Client: One arginine stands out on my target, sitting directly after another on a helix near the chain's end. The target is a DUF4189 domain-containing protein from Oxalicibacterium faecigallinarum: MTPAHRIALSLAFITPPAFAGNYATCILDKAPGTPYNAAANAVHQYCIAQYPDGYSAVVHGSGGSWLSASYKSGAECIQKKTVDTPSQRAVIMIGVACRRLYDGQSQ

My starting nanobody is: QVQLVESGGGLVQPGGSLRLSCVDSRSIDEDYIMNWYRQAPGKERELVAALVGDDFTYYADSVKGRFTISRDNAKNTVYLQMRDLKPEDTAVYYCNLQNLYSVDDDPWGQGTQVTVSS

Folding the sequences together gives this model.
Amino acid sequence: MTPAHRIALSLAFITPPAFAGNYATCILDKAPGTPYNAAANAVHQYCIAQYPDGYSAVVHGSGGSWLSASYKSGAECIQKKTVDTPSQRAVIMIGVACRRLYDGQSQ
Amino acid sequence: QVQLVESGGGLVQPGGSLRLSCVDSRSIDEDYIMNWYRQAPGKERELVAALVGDDFTYYADSVKGRFTISRDNAKNTVYLQMRDLKPEDTAVYYCNLQNLYSVDDDPWGQGTQVTVSS
Repeated sequence: MTPAHRIALSLAFITPPAFAGNYATCILDKAPGTPYNAAANAVHQYCIAQYPDGYSAVVHGSGGSWLSASYKSGAECIQKKTVDTPSQRAVIMIGVACRRLYDGQSQ
Repeated sequence: QVQLVESGGGLVQPGGSLRLSCVDSRSIDEDYIMNWYRQAPGKERELVAALVGDDFTYYADSVKGRFTISRDNAKNTVYLQMRDLKPEDTAVYYCNLQNLYSVDDDPWGQGTQVTVSS
């Protein structure tokens, strides 16, 4: 009978909880770098098809509650996600998504 | 039917200033994008500035540093303060309110003419 060995459990998959995604996170994933306004509308159409409830399903400030929150504020999110984004509409879409995810309600 | 009323345009010399106003009978809150567009003769309408909530602003590169968008919620009024005006700023200026949760746009109003000429 061999002595019992303690198995070192290396769970390589203790990742942050899978973020299920929502319309705002879809915008922040797809809108950066968008070259012109028609392409920004295509990003919107893609994201609303995936997340039909749009912003009504996005809790204000919810991005800041994750263990690996990417940004400390909407302002930081905007600064980082709007880099090299020629489409004016895409920049606004990013701004709204950043503010919704990383800022609380101002009321 | 919503109607936005733009005012404050006029004729001004290069380097001058104007403040445009946009009055909406609706109560404006943080869930709206408040936009200023302009359209010069023979050109498409272009976004000039936007305000989302109390803290996010956007400006076209051509006006950045010269134009400031703001609002007065007590008066349901959005302003576009224009400084250091240039001949290429000549256009009809329109305001527009867009709900964050909808893709529908309000109908355009008549706008206000800004003419920059020596």

Consultant: That arginine is target R100. Numbering is sequential along each chain, with no antibody scheme. All structures and binding outcomes here are computed predictions, not measurements. Each trial changes the template, the best nanobody so far.

Client: The first trial changes F to L at position 56 and Y to I at position 58, both in CDR2.

Consultant: The starting nanobody has no reliable pose, so its residues have no known partners. Predicted affinity is lower. Both aromatic rings are gone, but the variant's placement is also too uncertain to say why.

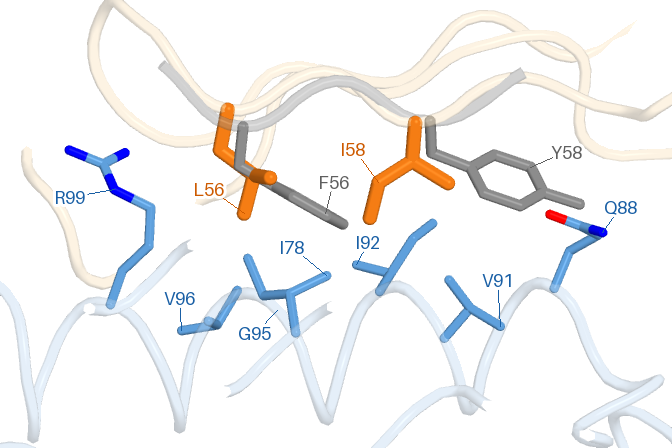
F to L at position 56 and Y to I at position 58 near target I78, Q88 and I92, with old side chains gray, new ones orange and the target blue. Throughout, dashed lines are the polar contacts of just the one model drawn; some don't hold up in repeat predictions, and the text doesn't count them.

Client: What about D to H at position 55 in CDR2, with Y to N at position 101 in CDR3?

Consultant: The modelled interaction gets weaker. An acid and a large ring go together, and no dependable pose separates their effects.

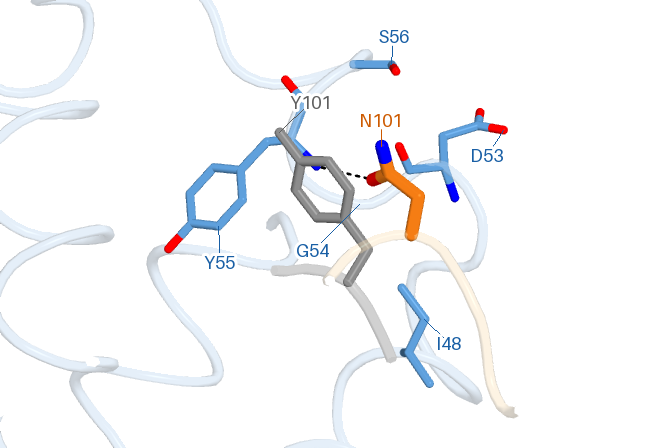
Y to N at position 101, overlaid near target I48, G54 and Y55.

Client: And I to A at position 33 in CDR1, with D to H at position 54 in CDR2?

Consultant: This variant is predicted to bind worse, and its docking remains unresolved.

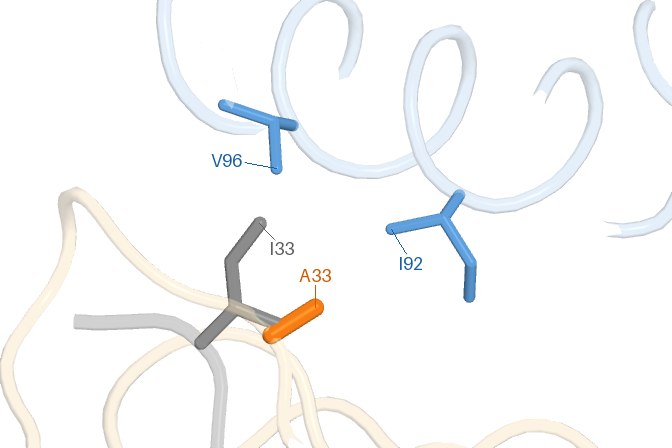
I to A at position 33 near target I92 and V96.

Client: E to W at position 30 in CDR1, with D to T at position 55?

Consultant: Replacing both acids is expected to reduce affinity. Lost attraction to the target's arginines is conceivable, but no trustworthy pose supports that.

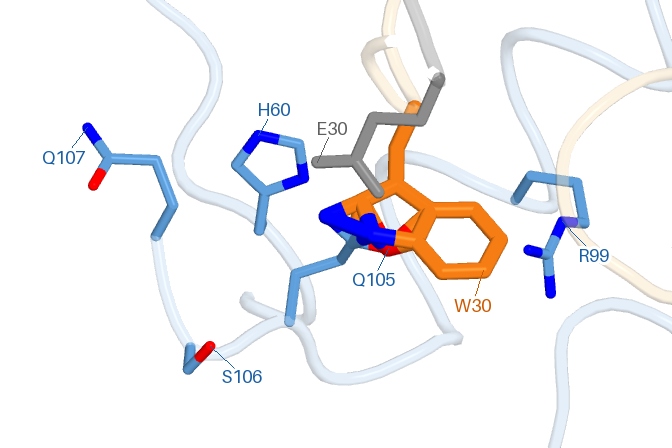
E to W at position 30 near target H60, R99 and S106.

Client: I to T at position 33, with D to S at position 54?

Consultant: These small polar replacements are predicted to destabilize the complex, again without a settled pose.

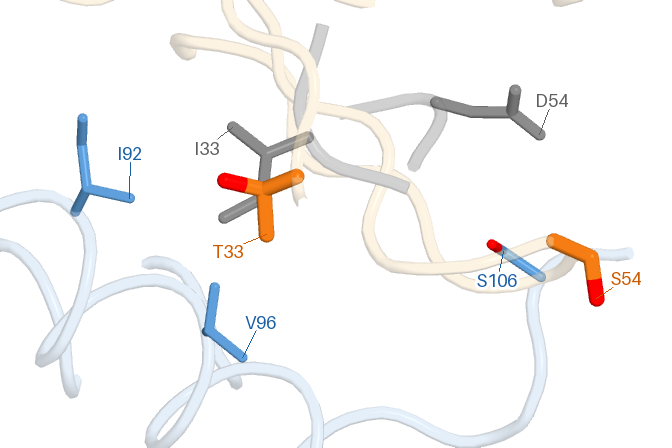
I to T at position 33 and D to S at position 54 near target I92, V96 and S106.

Client: V to I at position 52 in CDR2, with Q to F at position 98 in CDR3?

Consultant: Predicted affinity is lower. Both add hydrophobic bulk, but where it lands is uncertain.

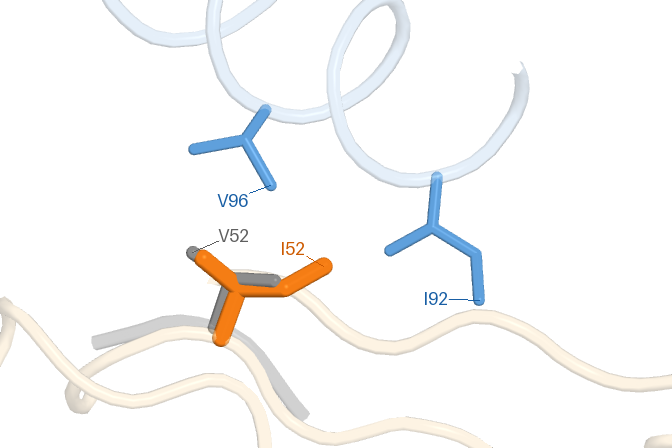
V to I at position 52, overlaid near target I92 and V96.

Client: Y to L at position 58, alone?

Consultant: The modelled interaction gets weaker. The tyrosine's ring or hydroxyl may matter, though neither design docks convincingly.

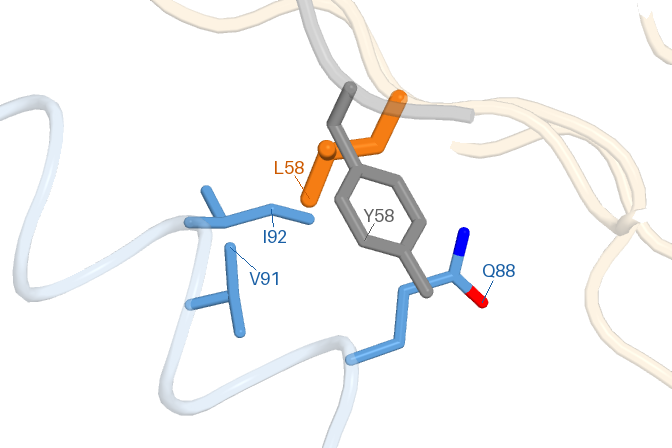
Y to L at position 58 near target Q88, V91 and I92.

Client: I to V at position 28 in CDR1, with V to T at position 103 in CDR3?

Consultant: Neither old residue has an assignable contact. The pair is predicted to bind far better and becomes the template, now with a credible pose. Binder T103 rests against target N41, while V28 makes no consistent contact. Threonine keeps valine's shape but adds a hydroxyl, which may suit that polar neighbour. Still, neither change can take sole credit.

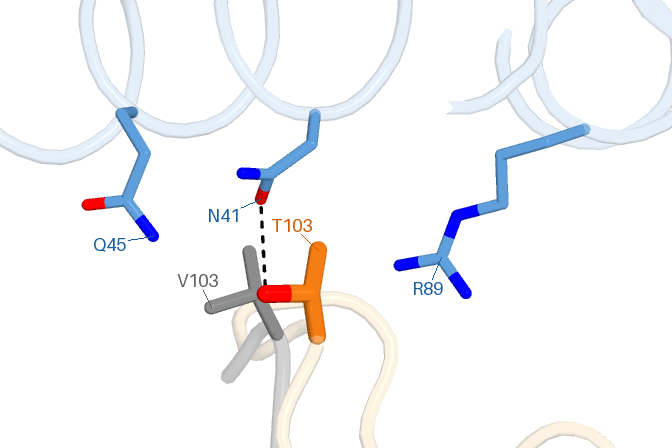
V to T at position 103, overlaid near target N41, Q45 and R89.

Client: E to D at position 30?

Consultant: Binder E30 lies against target R100 and forms a backbone hydrogen bond with it. The change is expected to reduce affinity. D30 keeps the bond but loses the packing, although binder A50 gains contact with target I92. Aspartate is one carbon shorter and probably cannot lie along the arginine as well.

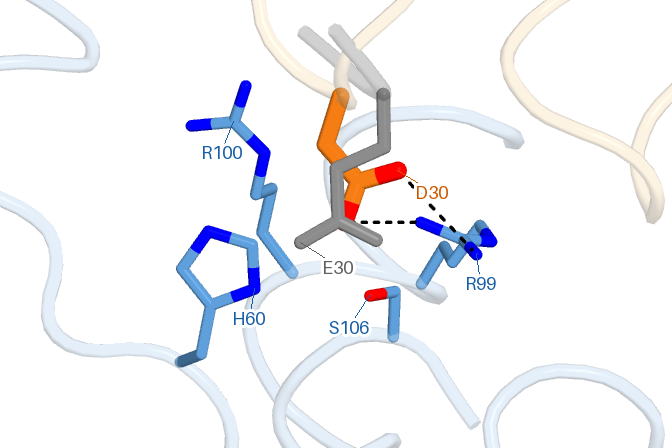
E to D at position 30, overlaid near target H60, R99 and R100.

Client: E to D at position 30 again, with D to E at position 55?

Consultant: Binder D55 has a backbone hydrogen bond with target R99 and a salt bridge to target R100. The pair is predicted to destabilize the complex. E55 keeps only the hydrogen bond, and D30 just grazes target R100 and S106. Binder L100 also loses its backbone bond with target R89, and Y101 its packing on target Y23. The charges are unchanged, so their placement seems to matter.

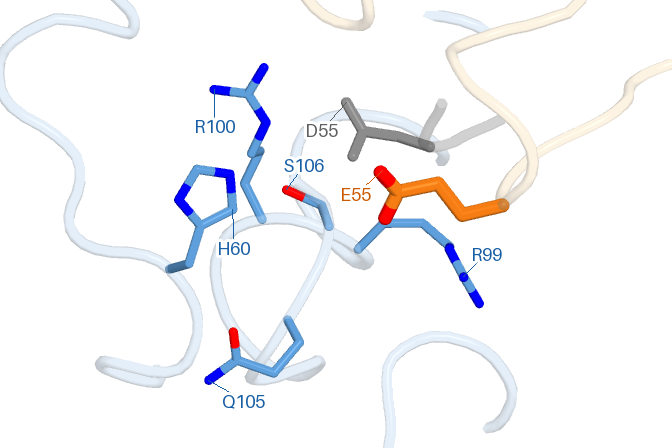
D to E at position 55 near target H60, R99 and R100.

Client: S to Y at position 102, in CDR3?

Consultant: Binder S102 makes a backbone hydrogen bond with target R89. Predicted affinity is higher, so this is the new template. Y102 instead packs against target R89 and M93, whose long side chains plausibly suit a broad ring. Elsewhere, binder E30 gains a hydrogen bond to target H60, and F56 leaves target V96. Binder D55 trades its earlier bonds for a salt bridge to target R99.

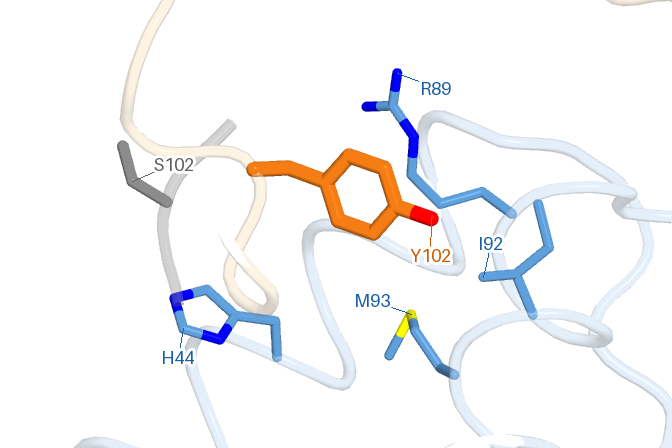
S to Y at position 102 near target R89, I92 and M93.

Client: D to E at position 55, by itself?

Consultant: Binder D55 now leans on target R99 and pairs with its charge. The modelled interaction gets much weaker. E55 hydrogen-bonds to target H60, makes a backbone bond with R99 and bridges to R100, while binder L100 regains its bond with target R89. However, binder E30 loses its packing and backbone bond with target R100, and binder D31 loses its salt bridge there. The longer acid may displace CDR1 from that arginine in this setting.

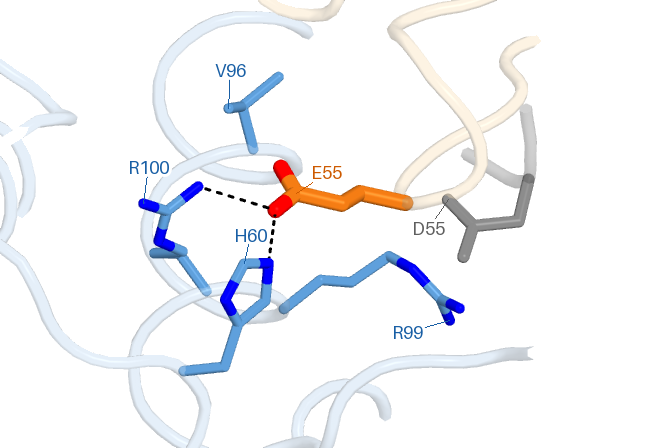
D to E at position 55, overlaid near target H60, R99 and R100.

Client: F to L at position 56, alone?

Consultant: Binder F56 nestles against target I78, I92, G95 and R99. With leucine, the nanobody is predicted to bind far worse and loses its defined pose. Glycine leaves room on a helix surface, which a flat ring probably fills better than a smaller, branched side chain.

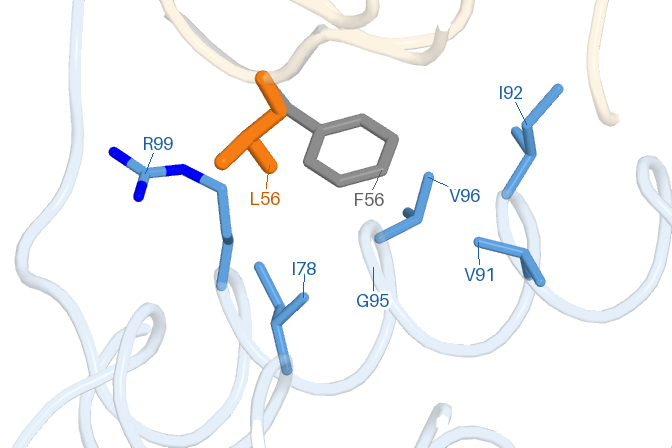
F to L at position 56, overlaid on the template's pose near target I78, I92 and G95.

Client: D to Q at position 29 in CDR1, with Y to F at position 101?

Consultant: Binder D29 has no lasting contact. Y101 touches target Y23, H44, G54 and Y55, and hydrogen-bonds to the Y55 backbone. The pair is expected to reduce affinity sharply, and no reliable pose remains. Phenylalanine's missing hydroxyl is the likelier cause, but position 29 may contribute.

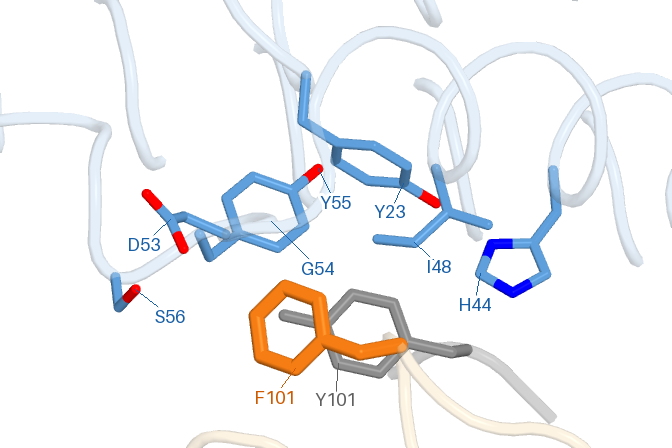
Y to F at position 101 near target Y23, H44, G54 and Y55.

Client: Y to L at position 58, with L to S at position 100 in CDR3?

Consultant: Binder Y58 hydrogen-bonds to target Q88 and covers Q88, V91 and I92. Binder L100 sits against target Y55 and V96. Predicted affinity is much lower, and the docking becomes uncertain. Leucine cannot make the tyrosine's hydrogen bond, and serine offers little hydrophobic surface, so either could be responsible.

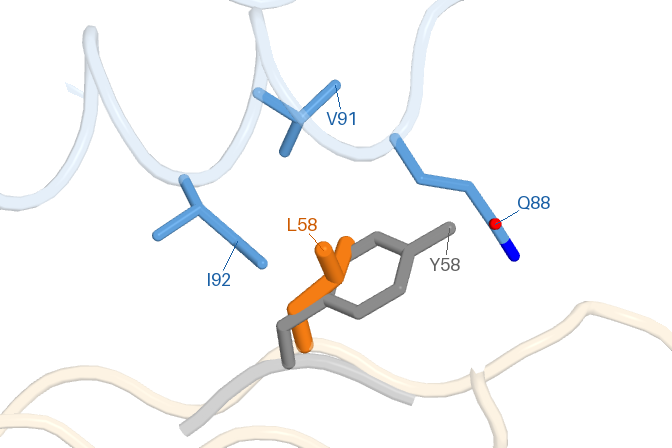
Y to L at position 58, overlaid on the template's pose near target Q88, V91 and I92.

Client: D to E at position 55, with D to G at position 106 in CDR3?

Consultant: Binder D55 packs and pairs with target R99, while D106 has no regular partner. Together the changes are predicted to stabilize the complex, and both are kept. E55 lies against target R99 and R100, with a backbone bond to R99 and a salt bridge to R100. Binder E30 loses its salt bridge to that arginine but keeps its packing and backbone bond, and T103 gains contact with target H44.

Since E55 alone fares badly on the same template, G106 makes the difference here. It has no steady contact either, so the effect may be indirect, through loop flexibility or the removed charge.

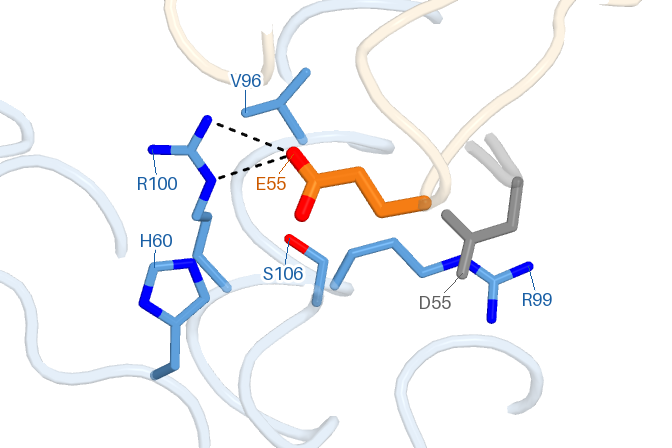
D to E at position 55 near target H60, R99 and R100.

Client: Which design is best overall?

Consultant: That last one, predicted to bind far better than the start. It carries V28, E55, Y102, T103 and G106: QVQLVESGGGLVQPGGSLRLSCVDSRSVDEDYIMNWYRQAPGKERELVAALVGDEFTYYADSVKGRFTISRDNAKNTVYLQMRDLKPEDTAVYYCNLQNLYYTDDGPWGQGTQVTVSS

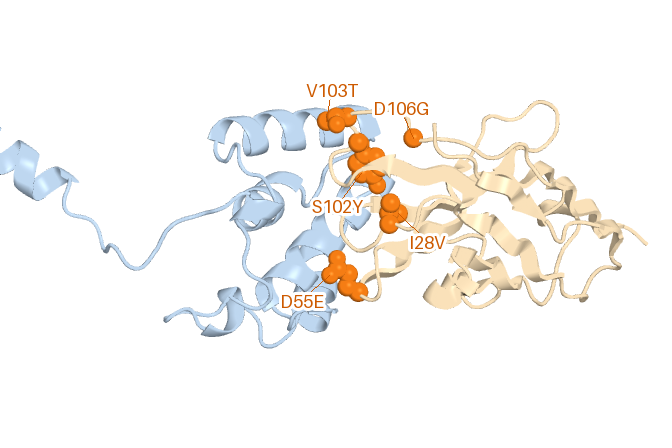
The final complex, with the target pale blue, the nanobody pale orange and changed side chains as orange spheres.

Client: What does this target want from a binder?

Consultant: The predictions favor aromatic rings along its helices: binder F56 over target I78, I92 and G95, and Y102 against target R89 and M93. Tyrosines at binder positions 58 and 101 add hydrogen bonds to target Q88 and the Y55 backbone. Binder V52 and L100 supply hydrophobic cover for target V96, framework L47 meets target Q88, and the small, polar T103 sits by target H44.

At target R99 and R100, the predictions favor well-placed acids, with glutamate at binder position 30, and at 55 only alongside G106. They argue against shortening E30, replacing F56 or Y58 with leucine and, less certainly, removing Y101's hydroxyl or shrinking L100.